# Tuning a minibinder against an actinomycete 3-hydroxyacyl-CoA dehydrogenase

The target is a protein from Actinomycetes annotated as a 3-hydroxyacyl-CoA dehydrogenase, and the sequence used here may be just one domain of it. The binding site is a surface of beta strands and adjoining loops, where small hydrophobic side chains lie among serines, arginines and glutamates.

Target sequence: MTTTLNEYFAPQPTSAAELPDPVPLLRSLTQGALEVLAGVREVDQLARWFSEDAFRALVTRANLSARARSARNQAPTRPSFQILSIRESAPVDNVIEAVVVVAGPGRTRAVAIRLEGFDGRWRASSLAIL

The starting design is a helical minibinder of 66 residues: MEEELERFRRFAKLAGEYAELIEAIENGGSKEEVERLLEKFEESLKEFPRFKEYFLEEVREAFERR

The predicted pose of the binder on its target:
């Protein structure tokens, strides 16, 4: 009974064709993640847009960034960056893989994002700031 | 599960290589540095063919902005 009940309540894949354009979300997640790493955004503000595992990874990355700033006696500073491009592809029906190219102070960076569509919405299952 | 994570790690590697290549092109990297980065990037790109035309066009445009 328990296993069968869990199957009825399991997340249901949602096709990208049935979901909103992912680009605004990709832009928002990129900005939000960079702000979290800079220490000017609380990571919990992003929690609803991440899978549990991806959120934990973001928290870990944010804590490492905060320790690095503290070790250099640097205060959090609003990041100056510009998104140069966003390109995405759907390797399978409910998944988006995206590269966001960001011009920031000092160098060009990439943000890699994997979105999954479940229960009528997008969530980031992975995000890496490179 | 582990396969999806490994695929994402390889995708992230590609994305990072792309950013390094663009940086080198736009900031006057040496011919040797750009060639090395391009070879690395093209090898990684083989696993993600849906991005091939996009990335090659972007690389061409970066040379034009230089």
């Amino acid at each position: 009974m328990t296993t069968t009940l869990n199957e009825y309540f399991a997340p249901q894949p949602t096709s990208a064709a049935e979901l909103p354009d992912p680009v605004p979300l990709l832009r928002s997640l990129t900005q939000g993640a960079l702000e979290v790493l800079a220490g000017v955004r609380e990571v919990d503000q992003l929690a609803r847009w991440f899978s549990e595992d991806a959120f934990r990874a973001l928290v870990t990355r944010a804590n490492l960034s905060a320790r690095a700033r503290s070790a250099r006696n640097q205060a959090p500073t609003r990041p100056s960056f510009q998104i140069l491009s966003i390109r995405e592809s759907a390797p399978v029906d409910n998944v988006i893989e995206a590269v966001v190219v960001v011009a920031g102070p000092g160098r060009t960076r990439a943000v890699a994002i994997r979105l999954e569509g479940f229960d009528g919405r997008w969530r980031a299952s992975s995000l890496a700031i490179l | 599960m582990e396969e999806e994570l490994e695929r994402f790690r390889r995708f992230a590697k590609l994305a990072g290589e792309y950013a390094e290549l663009i940086e080198a092109i736009e900031n006057g990297g040496s011919k040797e540095e750009v060639e090395r980065l391009l070879e690395k990037f093209e090898e990684s790109l083989k696993e993600f063919p849906r991005f091939k035309e996009y990335f090659l066009e972007e690389v061409r445009e970066a040379f034009e902005r230089r």

Every structure and binding outcome here is a computational prediction rather than a measurement.

In the starting model, the binder's first helix lies across target Val99, Val101 and much of the stretch from Arg107 to Arg114. Its third helix covers target Arg87 to Ala90. Each round edits the best design so far and is judged against it.

## Round 1: Y54F

Predicted binding after Y54F is about the same. Binder Tyr54, in the third helix, rests against target Arg87. Phenylalanine keeps that contact and also reaches target Ser85 and Val99. Some packing shifts elsewhere, and binder Glu58 loses its salt bridge to target Arg87. The hydroxyl appears dispensable, but removing it brings no clear gain, so Tyr54 stays.

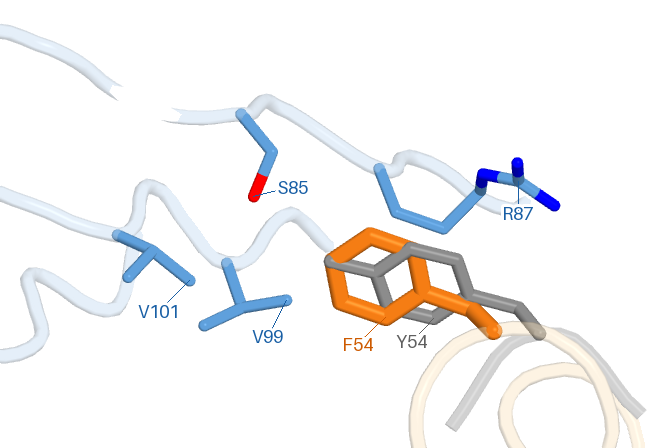
Y54F beside target Ser85, Arg87, Val99 and Val101, with the old side chain in gray, the new one in orange and target residues in blue. These views use one predicted model apiece and draw its polar contacts as dashes; the discussion ignores those that don't recur across predictions.

## Round 2: F8S

The F8S form of the binder is predicted to grip the target far less tightly. Binder Phe8, in the first helix, sits across target Ala112 to Arg114 and Ser126 to Ala128. With serine there, the binder cannot be placed reliably. A small polar side chain probably leaves bare the strand surface that the ring covers. The edit is dropped.

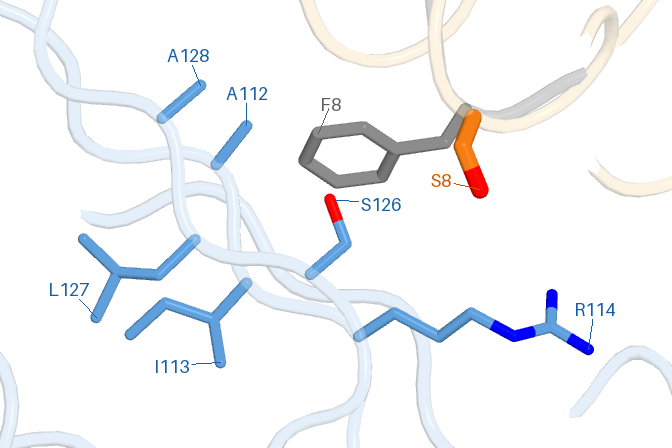
F8S with target Ala112 to Arg114 and Ser126 to Ala128.

## Round 3: R50K

Let's talk about R50K. It hardly changes modelled binding. Binder Arg50, in the third helix, leans on target Ser89 and hydrogen bonds to the backbone of target Ala90. Lysine, also long and positively charged, does both jobs, which likely explains the tie. The starting design remains the best so far.

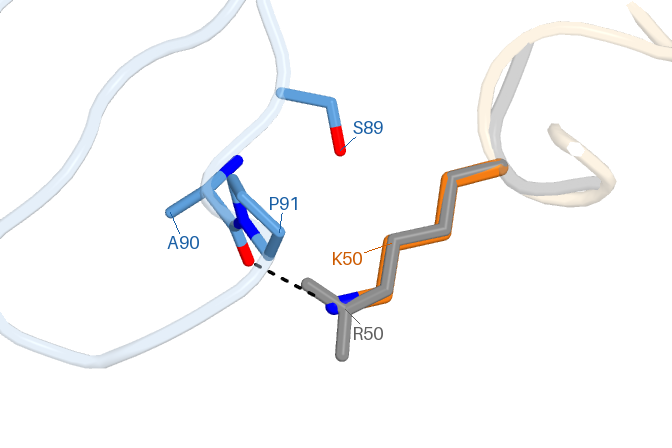
R50K near target Ser89, Ala90 and Pro91.

## Round 4: F48M

Here F48M sharply lowers predicted binding. Binder Phe48 sits in the loop before the third helix and only grazes target Glu97, yet the methionine version yields no dependable bound structure. So faint a contact doesn't explain the loss. The ring may instead brace the binder's own fold in a way that flexible methionine cannot. Phe48 is kept.

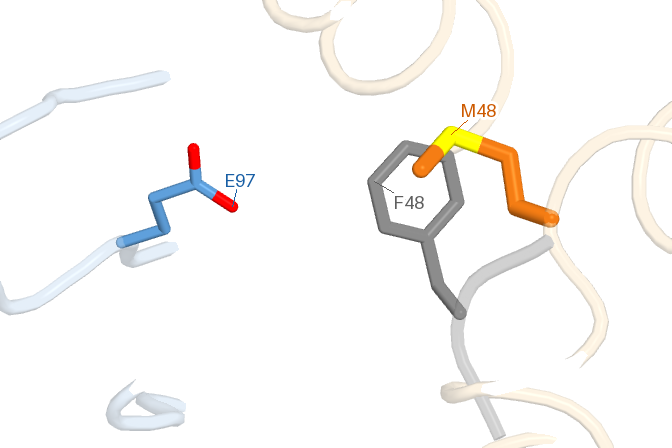
F48M next to target Glu97.

## Round 5: F48Y

For F48Y, the predicted call is reduced binding. Tyrosine brushes target Glu97 just as phenylalanine does, so the contacts again offer no explanation. The penalty is milder than with methionine, suggesting that this loop position prefers an aromatic ring but accommodates the added hydroxyl poorly. The edit is set aside.

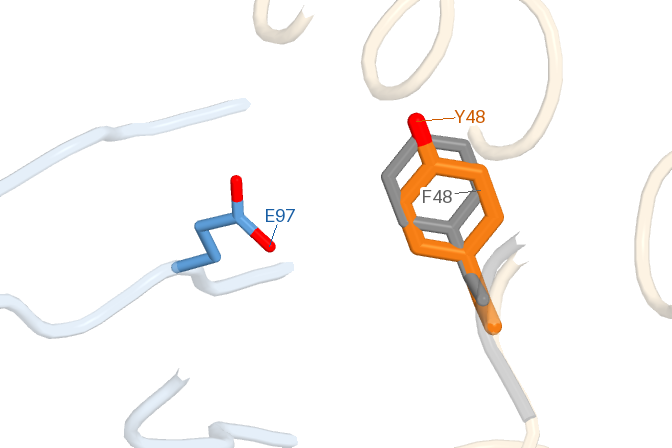
F48Y next to target Glu97.

## Round 6: I22L and G29A

Binding after I22L and G29A is predicted to be stronger. Binder Ile22, in the first helix, has no consistent target contact, whereas Leu22 reaches target Val101. Binder position 29, in a loop, makes no lasting contact as either glycine or alanine.

Leucine may help by adding hydrophobic packing and suiting a helix better, while alanine may stiffen the loop. Neither is tested alone, so the credit belongs to the pair. Both are carried forward in the new best design so far.

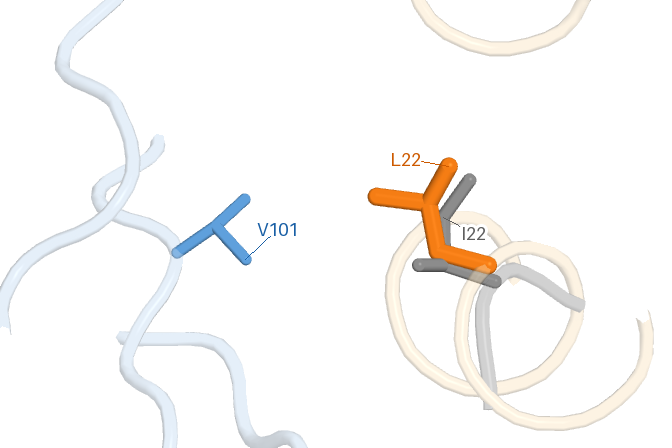
I22L beside target Val101.

## Round 7: F8E

The F8E form is expected to hold the target much less tightly. Of the broad patch under binder Phe8, glutamate touches only target Ser126. Farther along the helix, binder Ala19 loses its packing against target Thr108, and binder Glu23 loses its hydrogen bonds to that residue. Together with F8S, this suggests that the patch needs a large nonpolar side chain. Phe8 stays.

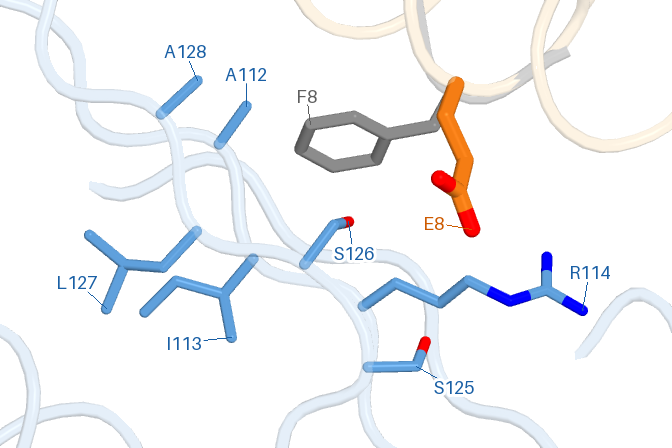
F8E with target Ala112 to Arg114 and Ser125 to Ala128.

## Round 8: A12L and A19Q

Consider A12L with A19Q. The pair badly hurts predicted binding. Both alanines face the target from the first helix, with binder Ala12 against target Leu130 and binder Ala19 against target Thr108, Arg109 and Ala110. After the edits, no trustworthy binding arrangement emerges. Larger side chains plausibly push the helix off a closely fitting surface, though either edit could be responsible. Neither is kept.

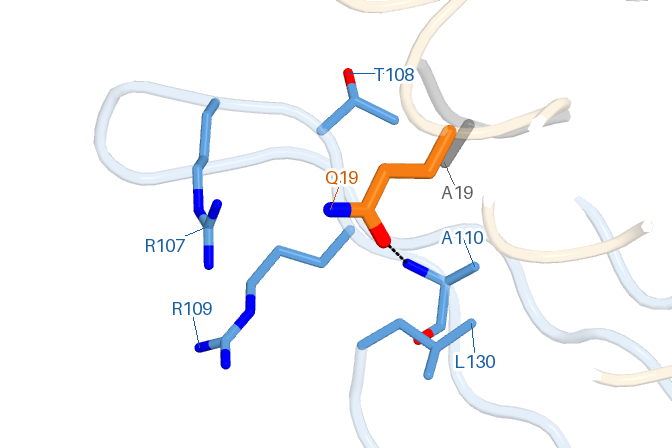
A19Q with target Arg107 to Ala110 and Leu130.

## Round 9: F8N and F51R

Here F8N and F51R greatly lower computed binding. The binder gives up its Phe8 ring along with Phe51, which reaches from the third helix to target Arg87, Glu88, Ser89 and Glu97. Its position on the target becomes uncertain. Given the earlier polar replacements at position 8, asparagine alone might account for this, so the effect of arginine at 51 is unresolved. Both edits are discarded.

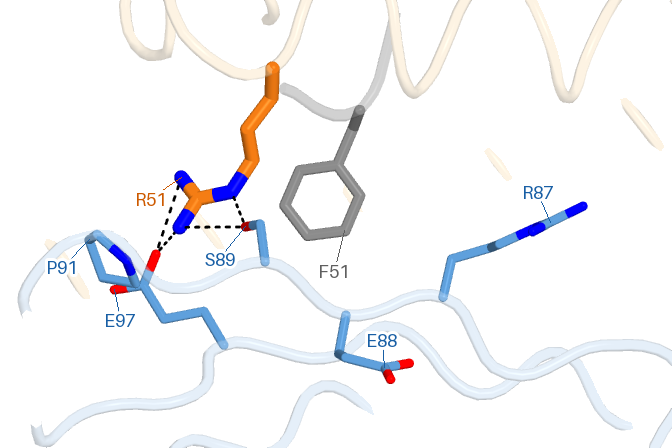
F51R among target Arg87, Glu88, Ser89, Pro91 and Glu97.

## Round 10: F51N

On F51N, the prediction is strongly reduced binding. Asparagine makes a hydrogen bond to target Ser89 but gives up the ring's packing across target Arg87 to Ser89 and Glu97. Binder Phe55 also loses contact with target Arg87, and binder Glu23 loses a hydrogen bond to target Thr108.

Even polar residues offer carbon-rich surfaces for a ring to lie on, and the new hydrogen bond apparently cannot replace that coverage. Phe51 stays.

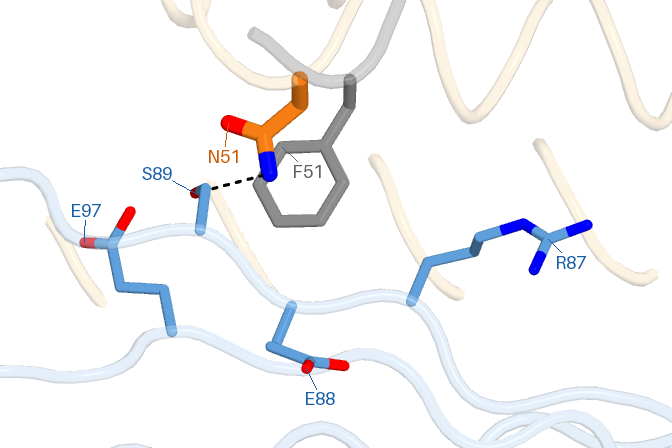
F51N among target Arg87, Glu88, Ser89 and Glu97.

## Round 11: E58Q

Modelled binding after E58Q is stronger. Binder Glu58, in the third helix, forms a salt bridge with target Arg87, while neutral glutamine has no persistent target contact. Binder Phe55 also comes away from that arginine.

These lost contacts don't explain the gain. Exposed salt bridges often contribute little, and removing a charge from this glutamate-rich binder might ease internal repulsion, but that is conjecture. E58Q joins I22L and G29A in the best design so far.

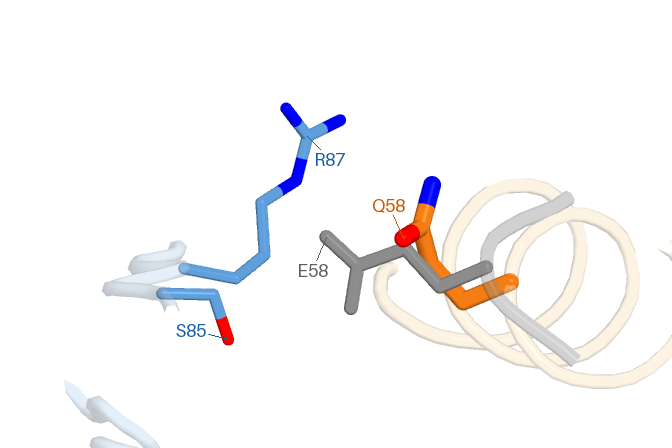
E58Q near target Ser85 and Arg87.

## Round 12: R50S and Y54W

The form carrying R50S and Y54W is predicted to grip far less tightly. Binder position 50 trades packing against target Ser89 for a hydrogen bond to it, while Trp54 lies on target Arg87 as tyrosine does. In the first helix, binder Ala19 and Glu23 lose packing against target Thr108, and binder Glu26 gains a hydrogen bond to it. That hints at a shift in how the binder sits, though this round cannot say which edit causes it. Neither is kept.

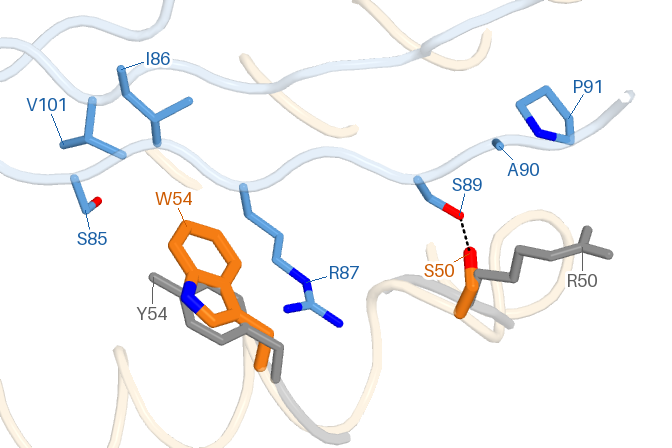
Y54W and R50S with target Ser85 to Arg87, Ser89 to Pro91 and Val101.

## Round 13: E4K and E23D

Let's take E4K with E23D. Together they leave predicted binding about where it is. Binder Glu4, early in the first helix, forms a salt bridge with target Arg114 but sits near the like charge of target Glu116. Lysine pairs with Glu116 instead and rests against Arg114, so either charge finds a partner.

Binder Asp23 keeps the packing that Glu23 makes with target Arg107 and Thr108, plus the hydrogen bond to the threonine's backbone, but loses the one to its side chain. Neither edit is adopted.

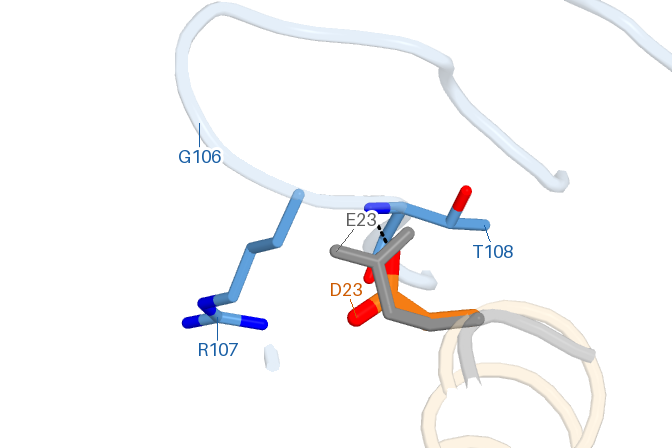
E23D beside target Gly106, Arg107 and Thr108.

## Round 14: R50S and R65K

Here R50S and R65K keep computed binding roughly steady. Binder Ser50 again replaces packing with a hydrogen bond to target Ser89, and binder Phe55 regains contact with target Arg87. Position 65, at the end of the third helix, has no regular target contact before or after. Serine seems tolerable at 50, which points suspicion for round 12 toward the tryptophan. The best design so far is unchanged.

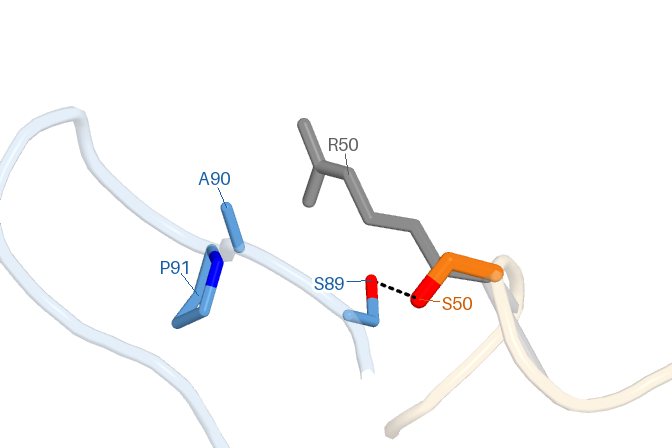
R50S near target Ser89, Ala90 and Pro91.

## Round 15: E4K and Y54W

For E4K with Y54W, the predicted call is greatly reduced binding. Binder Lys4 again pairs with target Glu116, while lying against the like-charged target Arg114. Binder Trp54 spreads beyond tyrosine's contact with target Arg87 onto Ser85 and Ile86. Since E4K is tolerated in round 13, tryptophan is the likelier cause. Both edits are dropped.

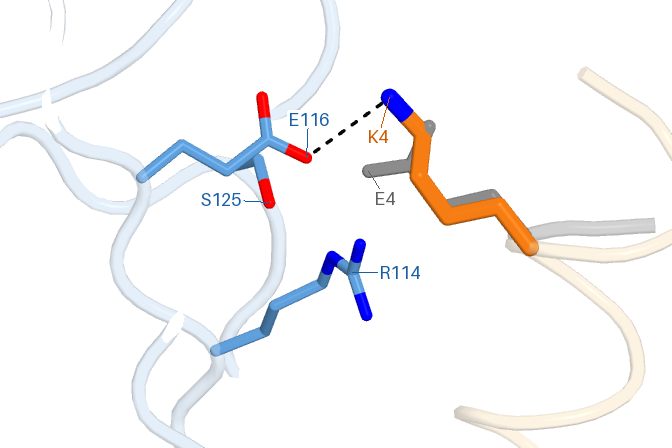
E4K with target Arg114, Glu116 and Ser125.

## Round 16: Y54W

Binding after Y54W alone is predicted to be much weaker. Tryptophan keeps the contact with target Arg87 and adds target Ser85. Binder Arg50 gains a hydrogen bond to the backbone of target Ala90, while binder Glu23 loses packing against target Thr108.

This isolates the tryptophan as harmful in the models, although its own contacts don't show why. Because phenylalanine is tolerated in round 1, the bulkier indole may disturb how the helices settle on the strands. Tyr54 stays.

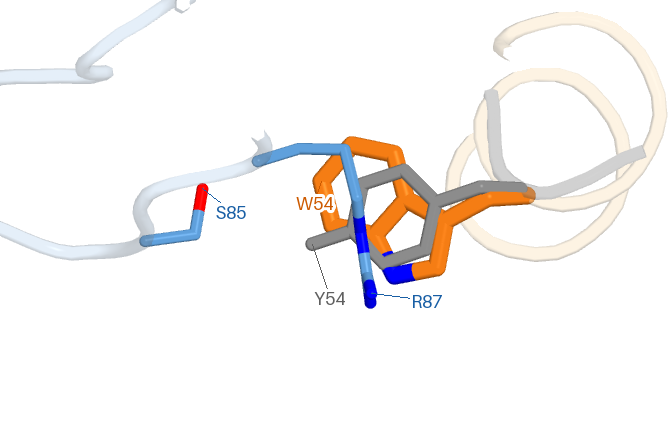
Y54W beside target Ser85 and Arg87.

## Round 17: Y54W and R65K

The form with Y54W and R65K is expected to grip less tightly. Binder Trp54 again touches target Ser85 as well as Arg87, and neither residue at binder position 65 engages the target steadily. The loss is clear but smaller than with Y54W alone, a difference the contacts leave unexplained. The pair is not retained.

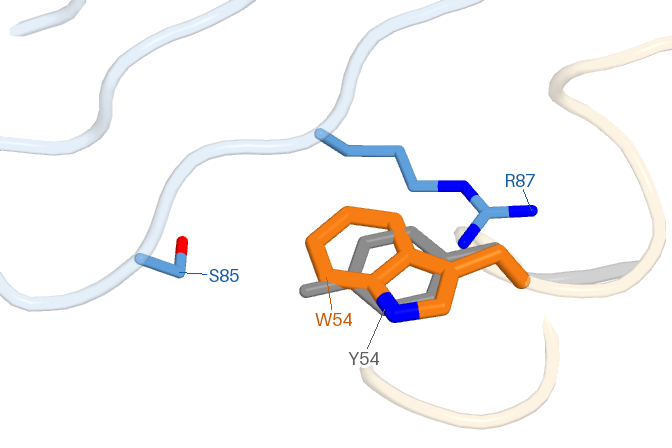
Y54W with target Ser85 and Arg87.

## Round 18: E23D

Let's look at E23D by itself. It makes little difference to modelled binding. The shorter aspartate still lies against target Arg107 and Thr108 and hydrogen bonds to the Thr108 backbone. As in round 13, the bond to the threonine's side chain disappears, so that bond looks optional. With nothing gained, Glu23 stays.

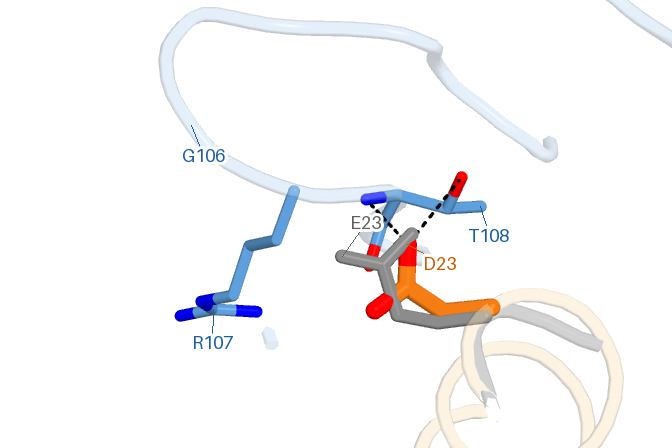
E23D with target Gly106, Arg107 and Thr108.

## Round 19: E26L and Y54W

Here E26L and Y54W steeply lower predicted binding. Binder position 26, late in the first helix, has no stable target contact as glutamate or leucine. Trp54 keeps tyrosine's contact with target Arg87, while binder Ala19 loses touch with target Thr108. The result resembles Y54W alone, so it says little about the leucine. Neither edit is kept.

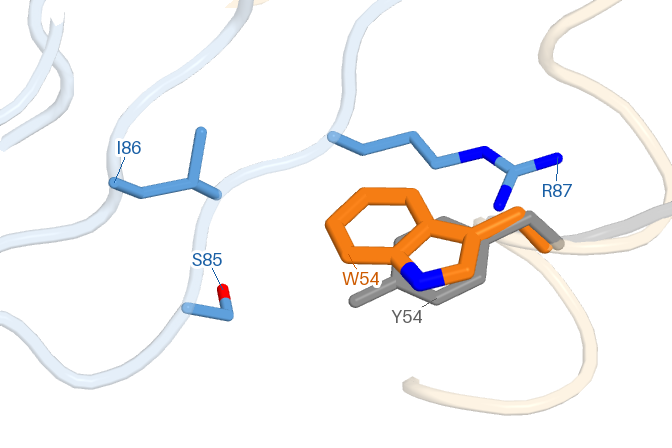
Y54W alongside target Ser85, Ile86 and Arg87.

## The best design overall

The best design comes from round 11 and carries I22L, G29A and E58Q. Its predicted binding is far better than that of the starting design, and its interface is modelled with confidence.

Final sequence: MEEELERFRRFAKLAGEYAELLEAIENGASKEEVERLLEKFEESLKEFPRFKEYFLEQVREAFERR

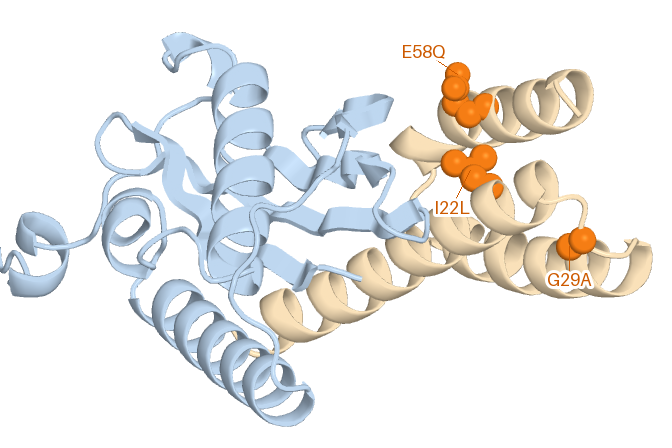
The whole final complex, with the target in pale blue, the binder in pale orange and side chains that differ from the start as orange spheres.

## What this target wants from a binder

The predictions favor aromatic rings laid across the target's strands. The clearest cases are binder Phe8, over target Ala112 to Arg114 and Ser126 to Ala128, and binder Phe51, over target Arg87 to Ser89 and Glu97. Binder Phe11, Ala15, Tyr18 and Phe55 cover the area around target Val99 and Val101, and binder Arg7 pairs with target Glu97, though no edit tests these positions.

Elsewhere on the binder, the models favor keeping the alanine pair at 12 and 19, phenylalanine at 48, and tyrosine or phenylalanine at 54. They prefer Leu22 together with Ala29, and glutamine over glutamate at 58. Either acidic residue at 23 reaches the backbone of target Thr108, and binder positions 4, 50 and 65 appear to tolerate the replacements tried.

For predicted binding, avoid polar replacements for Phe8 or Phe51, enlarging positions 12 and 19 together, methionine or tyrosine at 48, and tryptophan at 54, even when it touches more of the target.